# Designing a minibinder for a Fusobacterium DUF4402 protein

The binder covers a patch of strands and neighbouring loops on its target, a DUF4402 domain-containing protein from Fusobacterium. This surface offers backbone groups for hydrogen bonding, along with polar, charged and hydrophobic side chains.

Target sequence: MKKILKICSLLFTISTLSLALESYVSTTDEEVEARLKISATVVEDVSVETQSVEFGSVVSGVERSNPKVDGKINITGEIGRGVTIAINHNGNRIDMADNSKQVELKNSKDEKLEGISYYPEFSSGIEKKKITGNKFILNGRTATMNVGGKLVVPKTINTGNYTTNMAIRVYYN

Starting binder, 67 residues: SKEPIRILLSFRRVNDKNTTDAEIVEVDGETPDDEIAALAAAYGKENLEKVKAKHGGDWVFDAYFLE

The predicted pose of the binder on its target:
Amino acid sequence: MKKILKICSLLFTISTLSLALESYVSTTDEEVEARLKISATVVEDVSVETQSVEFGSVVSGVERSNPKVDGKINITGEIGRGVTIAINHNGNRIDMADNSKQVELKNSKDEKLEGISYYPEFSSGIEKKKITGNKFILNGRTATMNVGGKLVVPKTINTGNYTTNMAIRVYYN
Amino acid sequence: SKEPIRILLSFRRVNDKNTTDAEIVEVDGETPDDEIAALAAAYGKENLEKVKAKHGGDWVFDAYFLE
């Protein structure tokens, strides 16, 4: 019979389930003792992967309502945790709800040249239901956002490759 | 009157992180945050079955976004 195991388990009060470690014990009438709990919770890292937004070849003066290939933002983290996503361009926050603010693509050979206007839009699903908030909760290990939106090419613009980057930061709430 | 809180439920096909579906549900605009989490979990489970029925195959309830 394992009665000694139960007694040893009680004496081993530092077990992972030992709520009794938080109990207060006074050892004398003139002495007061209290315990200060110190704790930390180690969580999984949050991470982000991206796939580029591609408009392909365009001519001057054209407007594209959607990319040729939509971008992707894949966020991996701990199930059940809330996550904040912050998207910036040239130090300015992109408001995911406001599609009226341009993101300028620059000529890769000369950034002084006039750029191309891009208006990002964030969505989920086949019907591209718009995502307007920057907070979400993971229910699986990975959440995916679709990045699309509109491109407006000036009528007079130099030929060449036009690019930019958006900075994506993610962190637990 | 306060506008309803919109919750975007995001679903993903198993083993294909880029194949997704989404459903929007609304809750009362004054719903507390802890109740929103419980409602989103319940709606996620319910709508996951609709997504499976609509497309076939294996799907997961991936995340929810607060609008």
């Amino acid at each position: 019979m394992k009665k000694i195991l139960k007694i040893c388990s009680l004496l081993f009060t530092i077990s992972t389930l030992s709520l009794a470690l938080e109990s207060y014990v006074s050892t004398t009438d003139e002495e007061v003792e209290a315990r200060l709990k110190i704790s930390a919770t180690v969580v999984e890292d949050v991470s982000v992967e991206t796939q580029s937004v591609e408009f392909g070849s365009v001519v001057s003066g054209v407007e594209r309502s959607n990319p040729k290939v939509d971008g992707k933002i894949n966020i991996t983290g701990e199930i059940g945790r809330g996550v904040t996503i912050a998207i910036n361009h040239n130090g300015n926050r992109i408001d995911m709800a406001d599609n009226s603010k341009q993101v300028e693509l620059k000529n890769s050979k000369d950034e002084k040249l006039e750029g191309i206007s891009y208006y990002p839009e964030f969505s989920s699903g086949i019907e591209k239901k718009k995502i307007t908030g920057n907070k979400f909760i993971l229910n699986g290990r990975t959440a995916t956002m679709n990045v699309g939106g509109k491109l407006v090419v000036p009528k007079t613009i130099n030929t060449g490759n036009y690019t930019t980057n958006m900075a994506i930061r993610v962190y637990y709430n | 009157s306060k506008e309803p809180i919109r919750i975007l439920l995001s679903f993903r096909r198993v083993n294909d992180k880029n194949t997704t579906d989404a459903e929007i549900v609304e809750v009362d605009g004054e719903t507390p945050d802890d109740e929103i989490a419980a409602l989103a979990a319940a709606y996620g489970k319910e709508n996951l079955e609709k997504v499976k029925a609509k497309h076939g195959g294996d799907w997961v309830f991936d995340a929810y976004f607060l609008e």

All structures and outcomes here come from computation, with nothing measured. Each trial mutates the current lead, the best design so far, and is judged against it.

## Trial 1

Q: Is K17L with T20S favourable or unfavourable for binding?

A: Unfavourable, by prediction. Binder Lys17 forms a salt bridge with target Glu49, which uncharged leucine cannot keep. Binder Ser20 retains threonine's hydrogen bonds but, lacking its methyl group, no longer rests against target Thr144. Either loss could matter, and the starting design remains the lead.

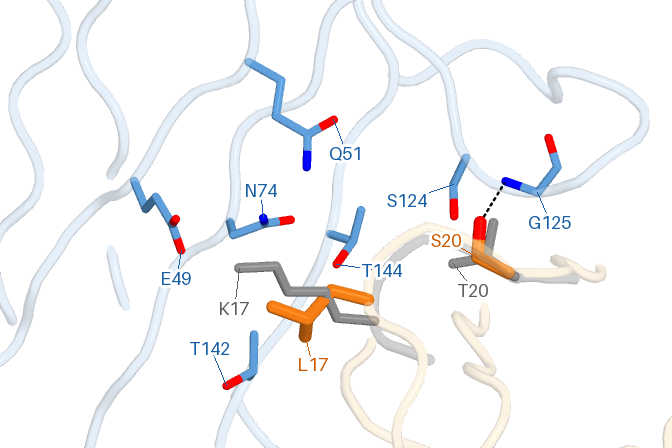
K17L and T20S near target Glu49, Gly125 and Thr144, with old side chains gray, new ones orange and target residues blue. Dashes in these pictures mark polar contacts in a single prediction; the description keeps to bonds found in a majority of the models.

## Trial 2

Q: Is S10Q with E67Q harmful or helpful?

A: Very helpful, the model suggests. The longer binder Gln10 keeps a hydrogen bond to target Ser124 and also reaches the backbone of Thr144. Binder Glu67 only grazes the target, whereas Gln67 bonds to the backbone of target Lys130 and Thr132, plausibly because an amide can donate hydrogen bonds. Both mutations enter the current lead.

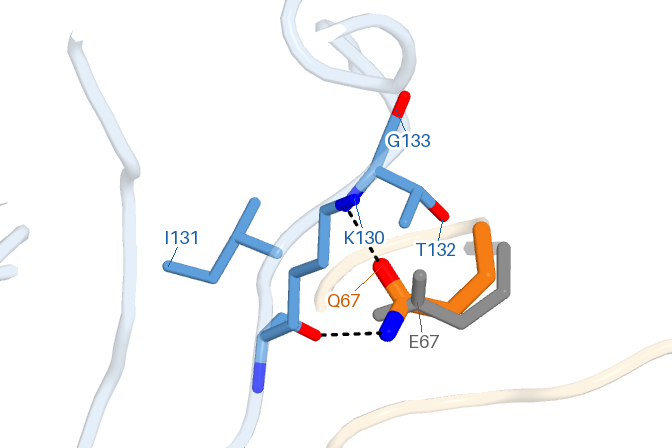
E67Q beside target Lys130, Thr132 and Gly133.

## Trial 3

Q: Would K17P with D62A likely compromise the binder's hold?

A: Yes, severely, in the prediction. No reliable bound arrangement emerges, so only the old contacts offer clues. Proline removes the charge that pairs with target Glu49 and constrains the binder's loop, while alanine lacks the group that bonds to target Thr142. Neither can be singled out, and the lead stands.

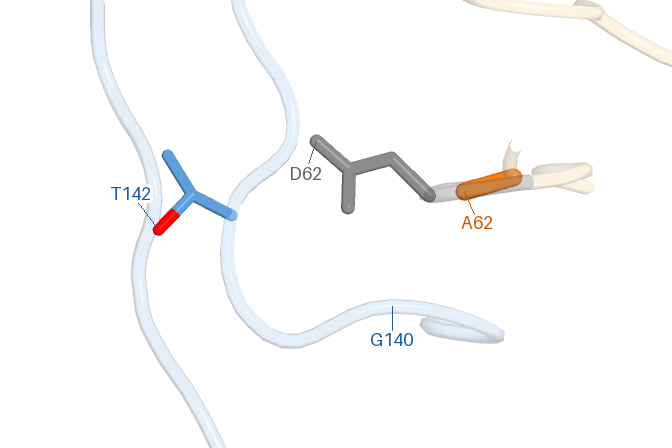
D62A beside target Gly140 and Thr142.

## Trial 4

Q: At your best estimate, does D34E with D62A strengthen, weaken or preserve binding?

A: It greatly weakens it, by this computed estimate. The binder cannot be placed with confidence. Its Asp34 lies in a helix with no steady target contact, and its Asp62 bonds to target Thr142, but these contacts do not establish why the drop is so large. The pair is discarded.

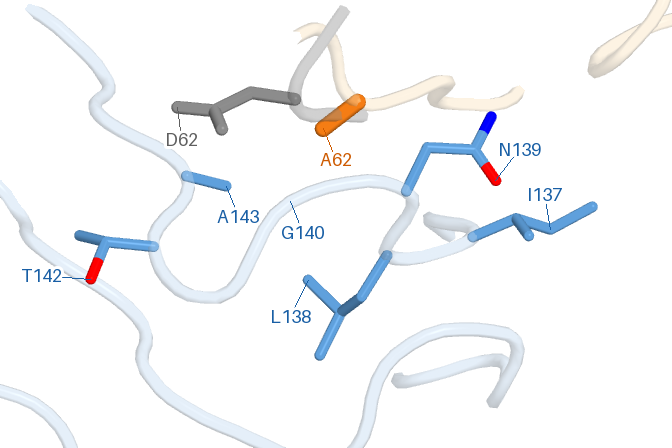
D62A with the target stretch from Ile137 to Gly140, plus Thr142 and Ala143.

## Trial 5

Q: Does the Q10R and A22T variant represent an improvement in binding?

A: No, a large predicted regression, with no dependable pose. In the current lead, binder Gln10 and Ala22 both touch target Ser124. A long, charged arginine and a branched threonine may crowd that shared spot. Neither is kept.

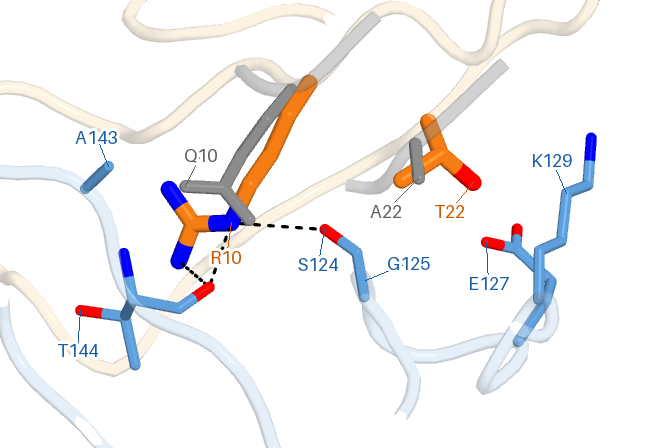
Q10R and A22T around target Ser124, Lys129 and Thr144.

## Trial 6

Q: Is L8M with T20D favourable or unfavourable for binding?

A: Unfavourable, as modelled. Binder residue 8 stays against target Lys129 but trades Ser124 for Ile131. Binder Asp20 keeps threonine's hydrogen bonds, adding one to target Ser124 and a salt bridge to target Lys72. These apparent gains do not explain the decline, and the lead is unchanged.

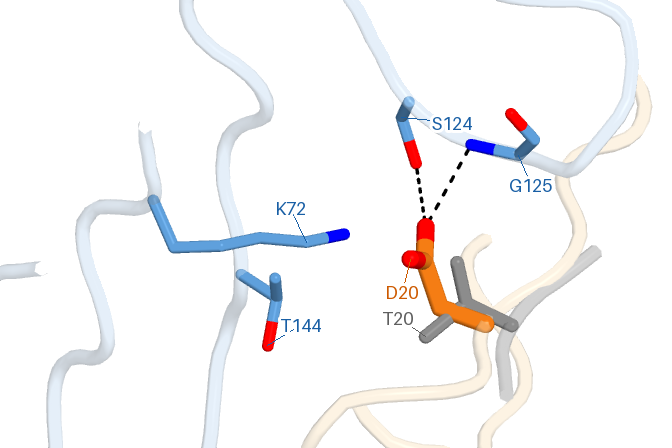
T20D among target Lys72, Ser124 and Gly125.

## Trial 7

Q: Is L8E with F61H harmful or helpful?

A: Very harmful, by prediction, and the binder's placement becomes uncertain. Its Leu8 lies against target Ser124 and Lys129, and its Phe61 against target Asn139. More polar replacements may undermine this packing or the binder's own fold. Both are dropped.

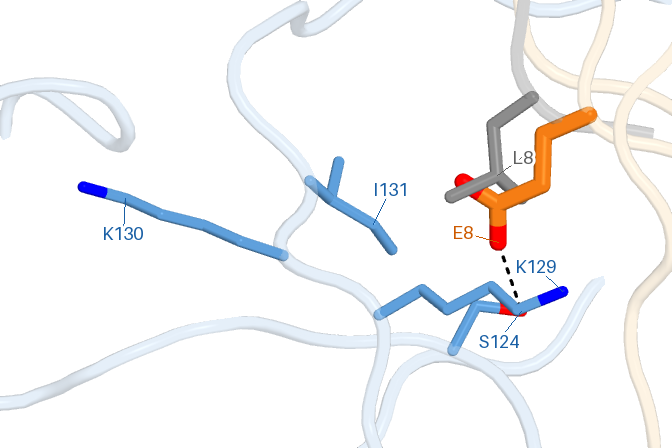
L8E near target Ser124, Lys129 and Ile131.

## Trial 8

Q: Would T20H with A22E likely compromise the binder's hold?

A: Yes, the modelled hold loosens greatly. Binder His20 leans on target Thr144 but loses threonine's hydrogen bonds to the backbone of Gly125 and Ile126. Binder Glu22 bonds to target Ser124 and Gly125 instead of Lys129, and the salt bridges to target Glu49 and Lys129 disappear. The larger side chains may displace the binder's second strand. The lead stands.

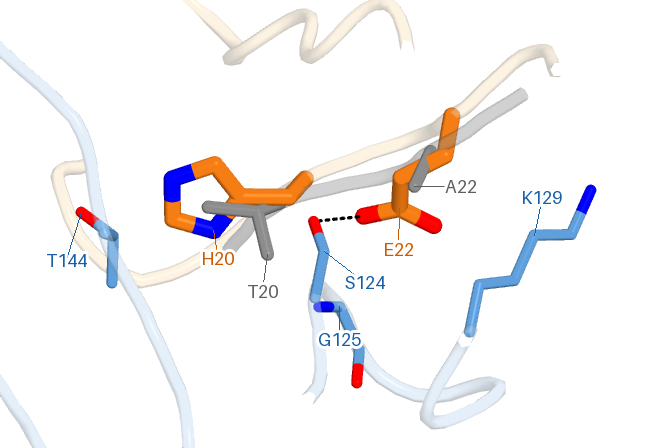
T20H and A22E near target Ser124, Gly125, Lys129 and Thr144.

## Trial 9

Q: Would you estimate that T20I with Y64N strengthens, weakens or preserves binding?

A: It sharply weakens predicted binding, leaving no trustworthy pose. Isoleucine lacks the hydroxyl that binder Thr20 offers target Gly125, and asparagine lacks the ring that binder Tyr64 lays against target Ile137. Either loss may contribute, and neither mutation is retained.

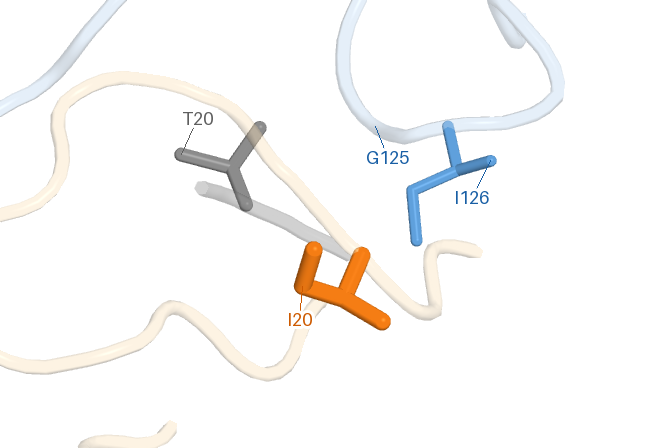
T20I, laid onto the earlier design's pose, beside target Gly125 and Ile126.

## Trial 10

Q: Does the Y64R and F65I variant improve binding?

A: No, the model shows a large regression and cannot settle on a complex. In the binder's third strand, Tyr64 covers target Ile137, while Phe65 nestles against target Ile131, Phe136 and Met145. A charged arginine and a smaller isoleucine probably fit this hydrophobic surface less well. The lead keeps both rings.

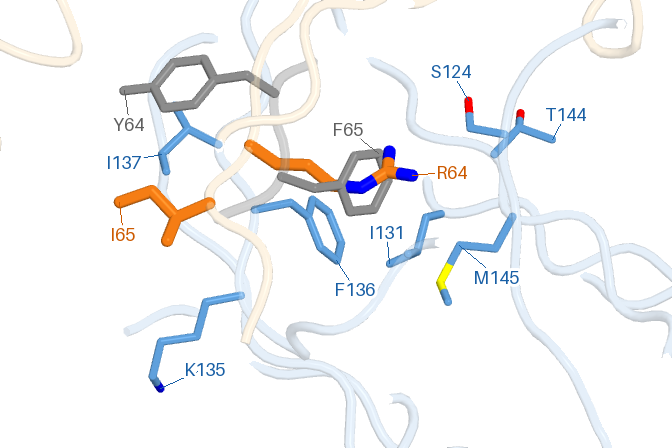
Y64R and F65I, laid onto the earlier design's pose, near target Ile131, Phe136, Ile137 and Met145.

## Trial 11

Q: Is F61L with A63N favourable or unfavourable for binding?

A: Strongly unfavourable, by prediction, with no reliable placement. Binder Phe61 and Ala63 touch target Asn139 and Ala143 respectively. Shrinking the first while making the second larger and polar may disturb the backbone pairing around them. The pair is set aside.

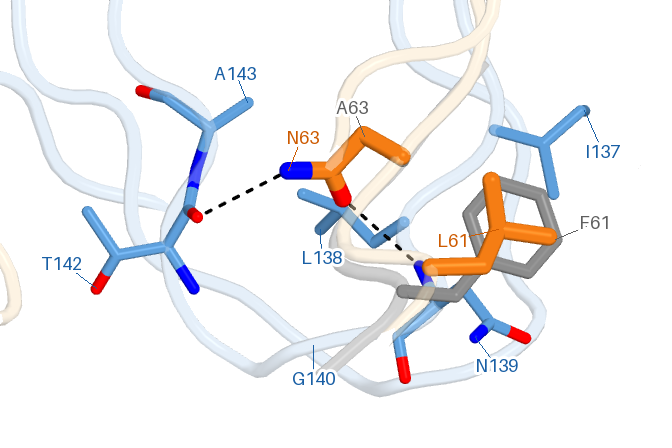
F61L and A63N near target Leu138, Asn139 and Ala143.

## Trial 12

Q: Is A22S with D62A harmful or helpful?

A: Helpful, according to the model. Binder Ser22 stays small and adds a hydrogen bond to the backbone of target Ser124. Binder Ala62 gives up aspartate's bond to target Thr142 but keeps the backbone pairing with Asn139 and Gly140, and binder Arg12 now bonds to the backbone of Thr142.

Both mutations join the current lead. D62A also appears in Trials 3 and 4, so a poor result for a pair need not rule out each member.

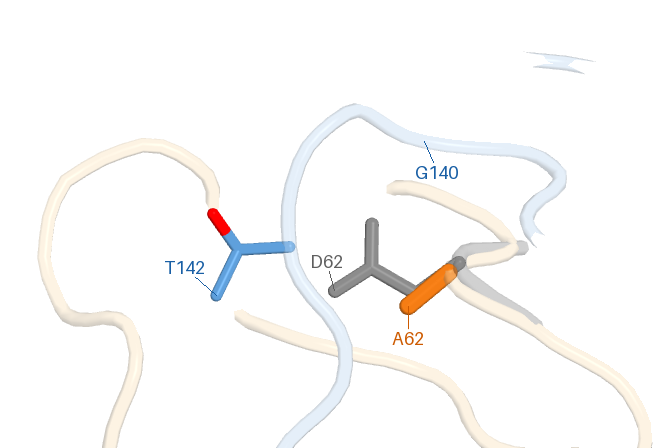
D62A next to target Gly140 and Thr142.

## Trial 13

Q: Would R12E with A62H likely compromise the binder's hold?

A: Yes, the predicted hold is far weaker. Binder Glu12 bonds to the side chain of target Thr142 instead of its backbone, while binder His62 adds contacts with target Thr142 and Ala143. However, binder Lys17 loses its salt bridge to target Glu49 and its packing. The charge reversal at binder position 12 may draw that lysine away. The lead is unchanged.

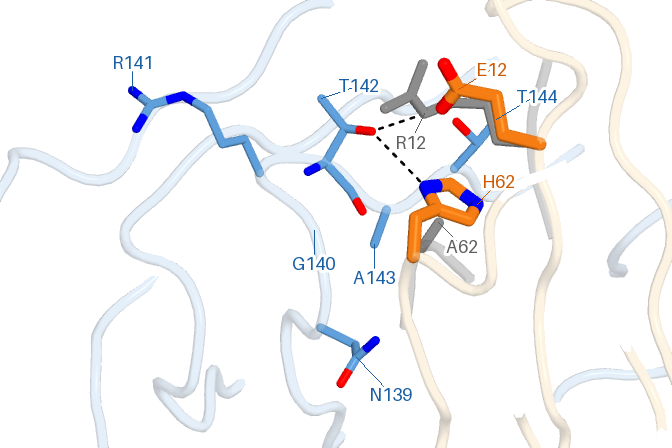
R12E and A62H around target Arg141, Thr142 and Ala143.

## Trial 14

Q: At your best estimate, does R12Q with Y43H strengthen, weaken or preserve binding?

A: It strengthens it, by this computed estimate. Binder Gln12 keeps the hydrogen bond to the backbone of target Thr142 and adds one to Thr144, suggesting that a neutral amide suits this polar strand. Binder residue 43, in the helix, has no steady target contact before or after, though it could act indirectly. Both mutations are carried forward.

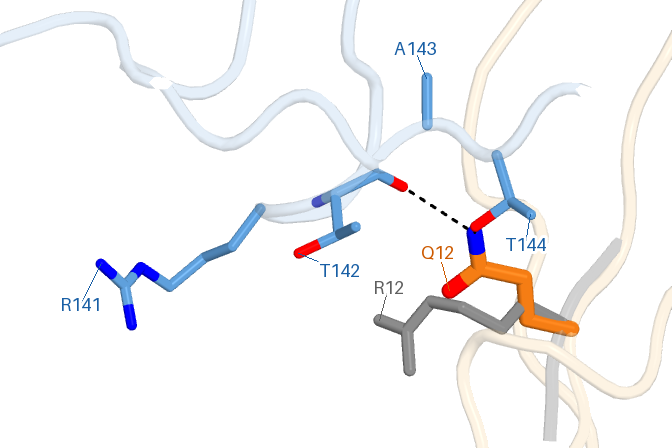
R12Q beside target Thr142 and Thr144.

## Trial 15

Q: Does the Q10T and T20Y variant represent an improvement in binding?

A: No, a large regression is predicted. The shorter binder Thr10 loses glutamine's hydrogen bonds and only brushes target Ser124. Binder Tyr20 gains packing and a bond to target Asn146, but forfeits the bonds to the backbone of Gly125 and Ile126, apparently a poor exchange. Neither is adopted.

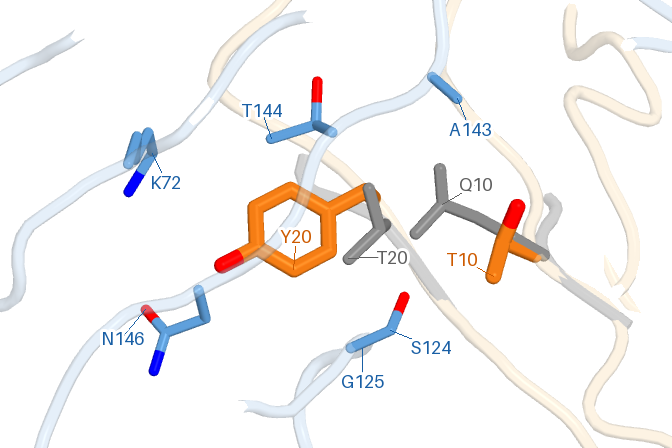
Q10T and T20Y among target Ser124, Gly125, Thr144 and Asn146.

## Trial 16

Q: Is E23R with F61M favourable or unfavourable for binding?

A: Unfavourable, as computed. Binder Glu23 forms a salt bridge with target Lys129, whereas the like-charged Arg23 hardly meets it, and binder Ser22 loses its bond to that lysine too. Binder Met61 preserves phenylalanine's contacts with target Asn139. The charge reversal is a plausible cause but is not tested alone. The lead stands.

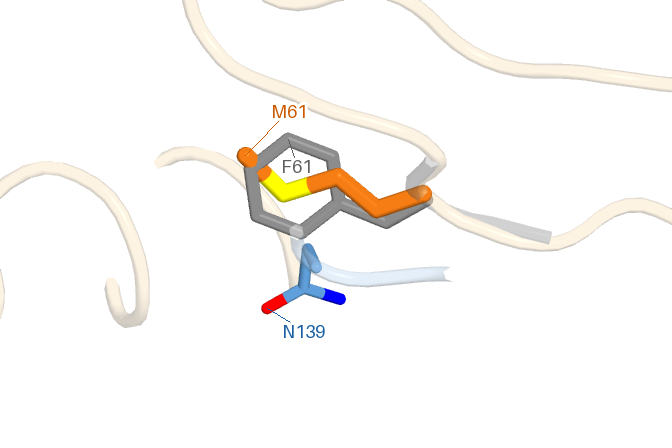
F61M beside target Asn139.

## What this target wants from a binder

The best design is the lead from Trial 14, carrying S10Q, R12Q, A22S, Y43H, D62A and E67Q. It is predicted to bind far better than the start, with a confidently modelled interface.

Final sequence: SKEPIRILLQFQRVNDKNTTDSEIVEVDGETPDDEIAALAAAHGKENLEKVKAKHGGDWVFAAYFLQ

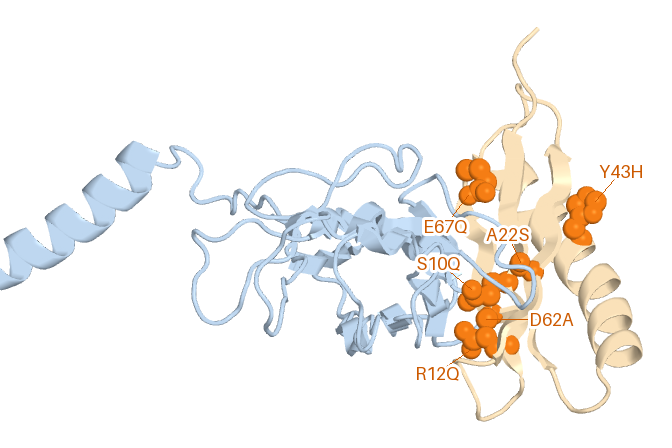
The final complex, with the target pale blue, the binder pale orange and side chains that differ from the start as orange spheres.

Because mutations come in pairs, preferences at single positions are inferences. The predictions favour a binder strand, residues 61 to 66, whose backbone pairs along target Lys135 to Gly140. They favour aromatic side chains at binder positions 61, 64 and 65 and a small one at 63, while alanine can serve at 62 alongside Ser22.

Around that strand, they favour neutral polar side chains that reach the target's backbone: glutamine at binder positions 10, 12 and 67, threonine at 20 and serine at 22. They also favour keeping binder Leu8 for packing, binder Lys17 opposite target Glu49, and binder Glu23 opposite target Lys129.

The binder changes to avoid, on these predictions, are replacing Thr20, adding bulk at 22 or 63, reversing the charge at 12 or 23, and removing the third strand's aromatic rings.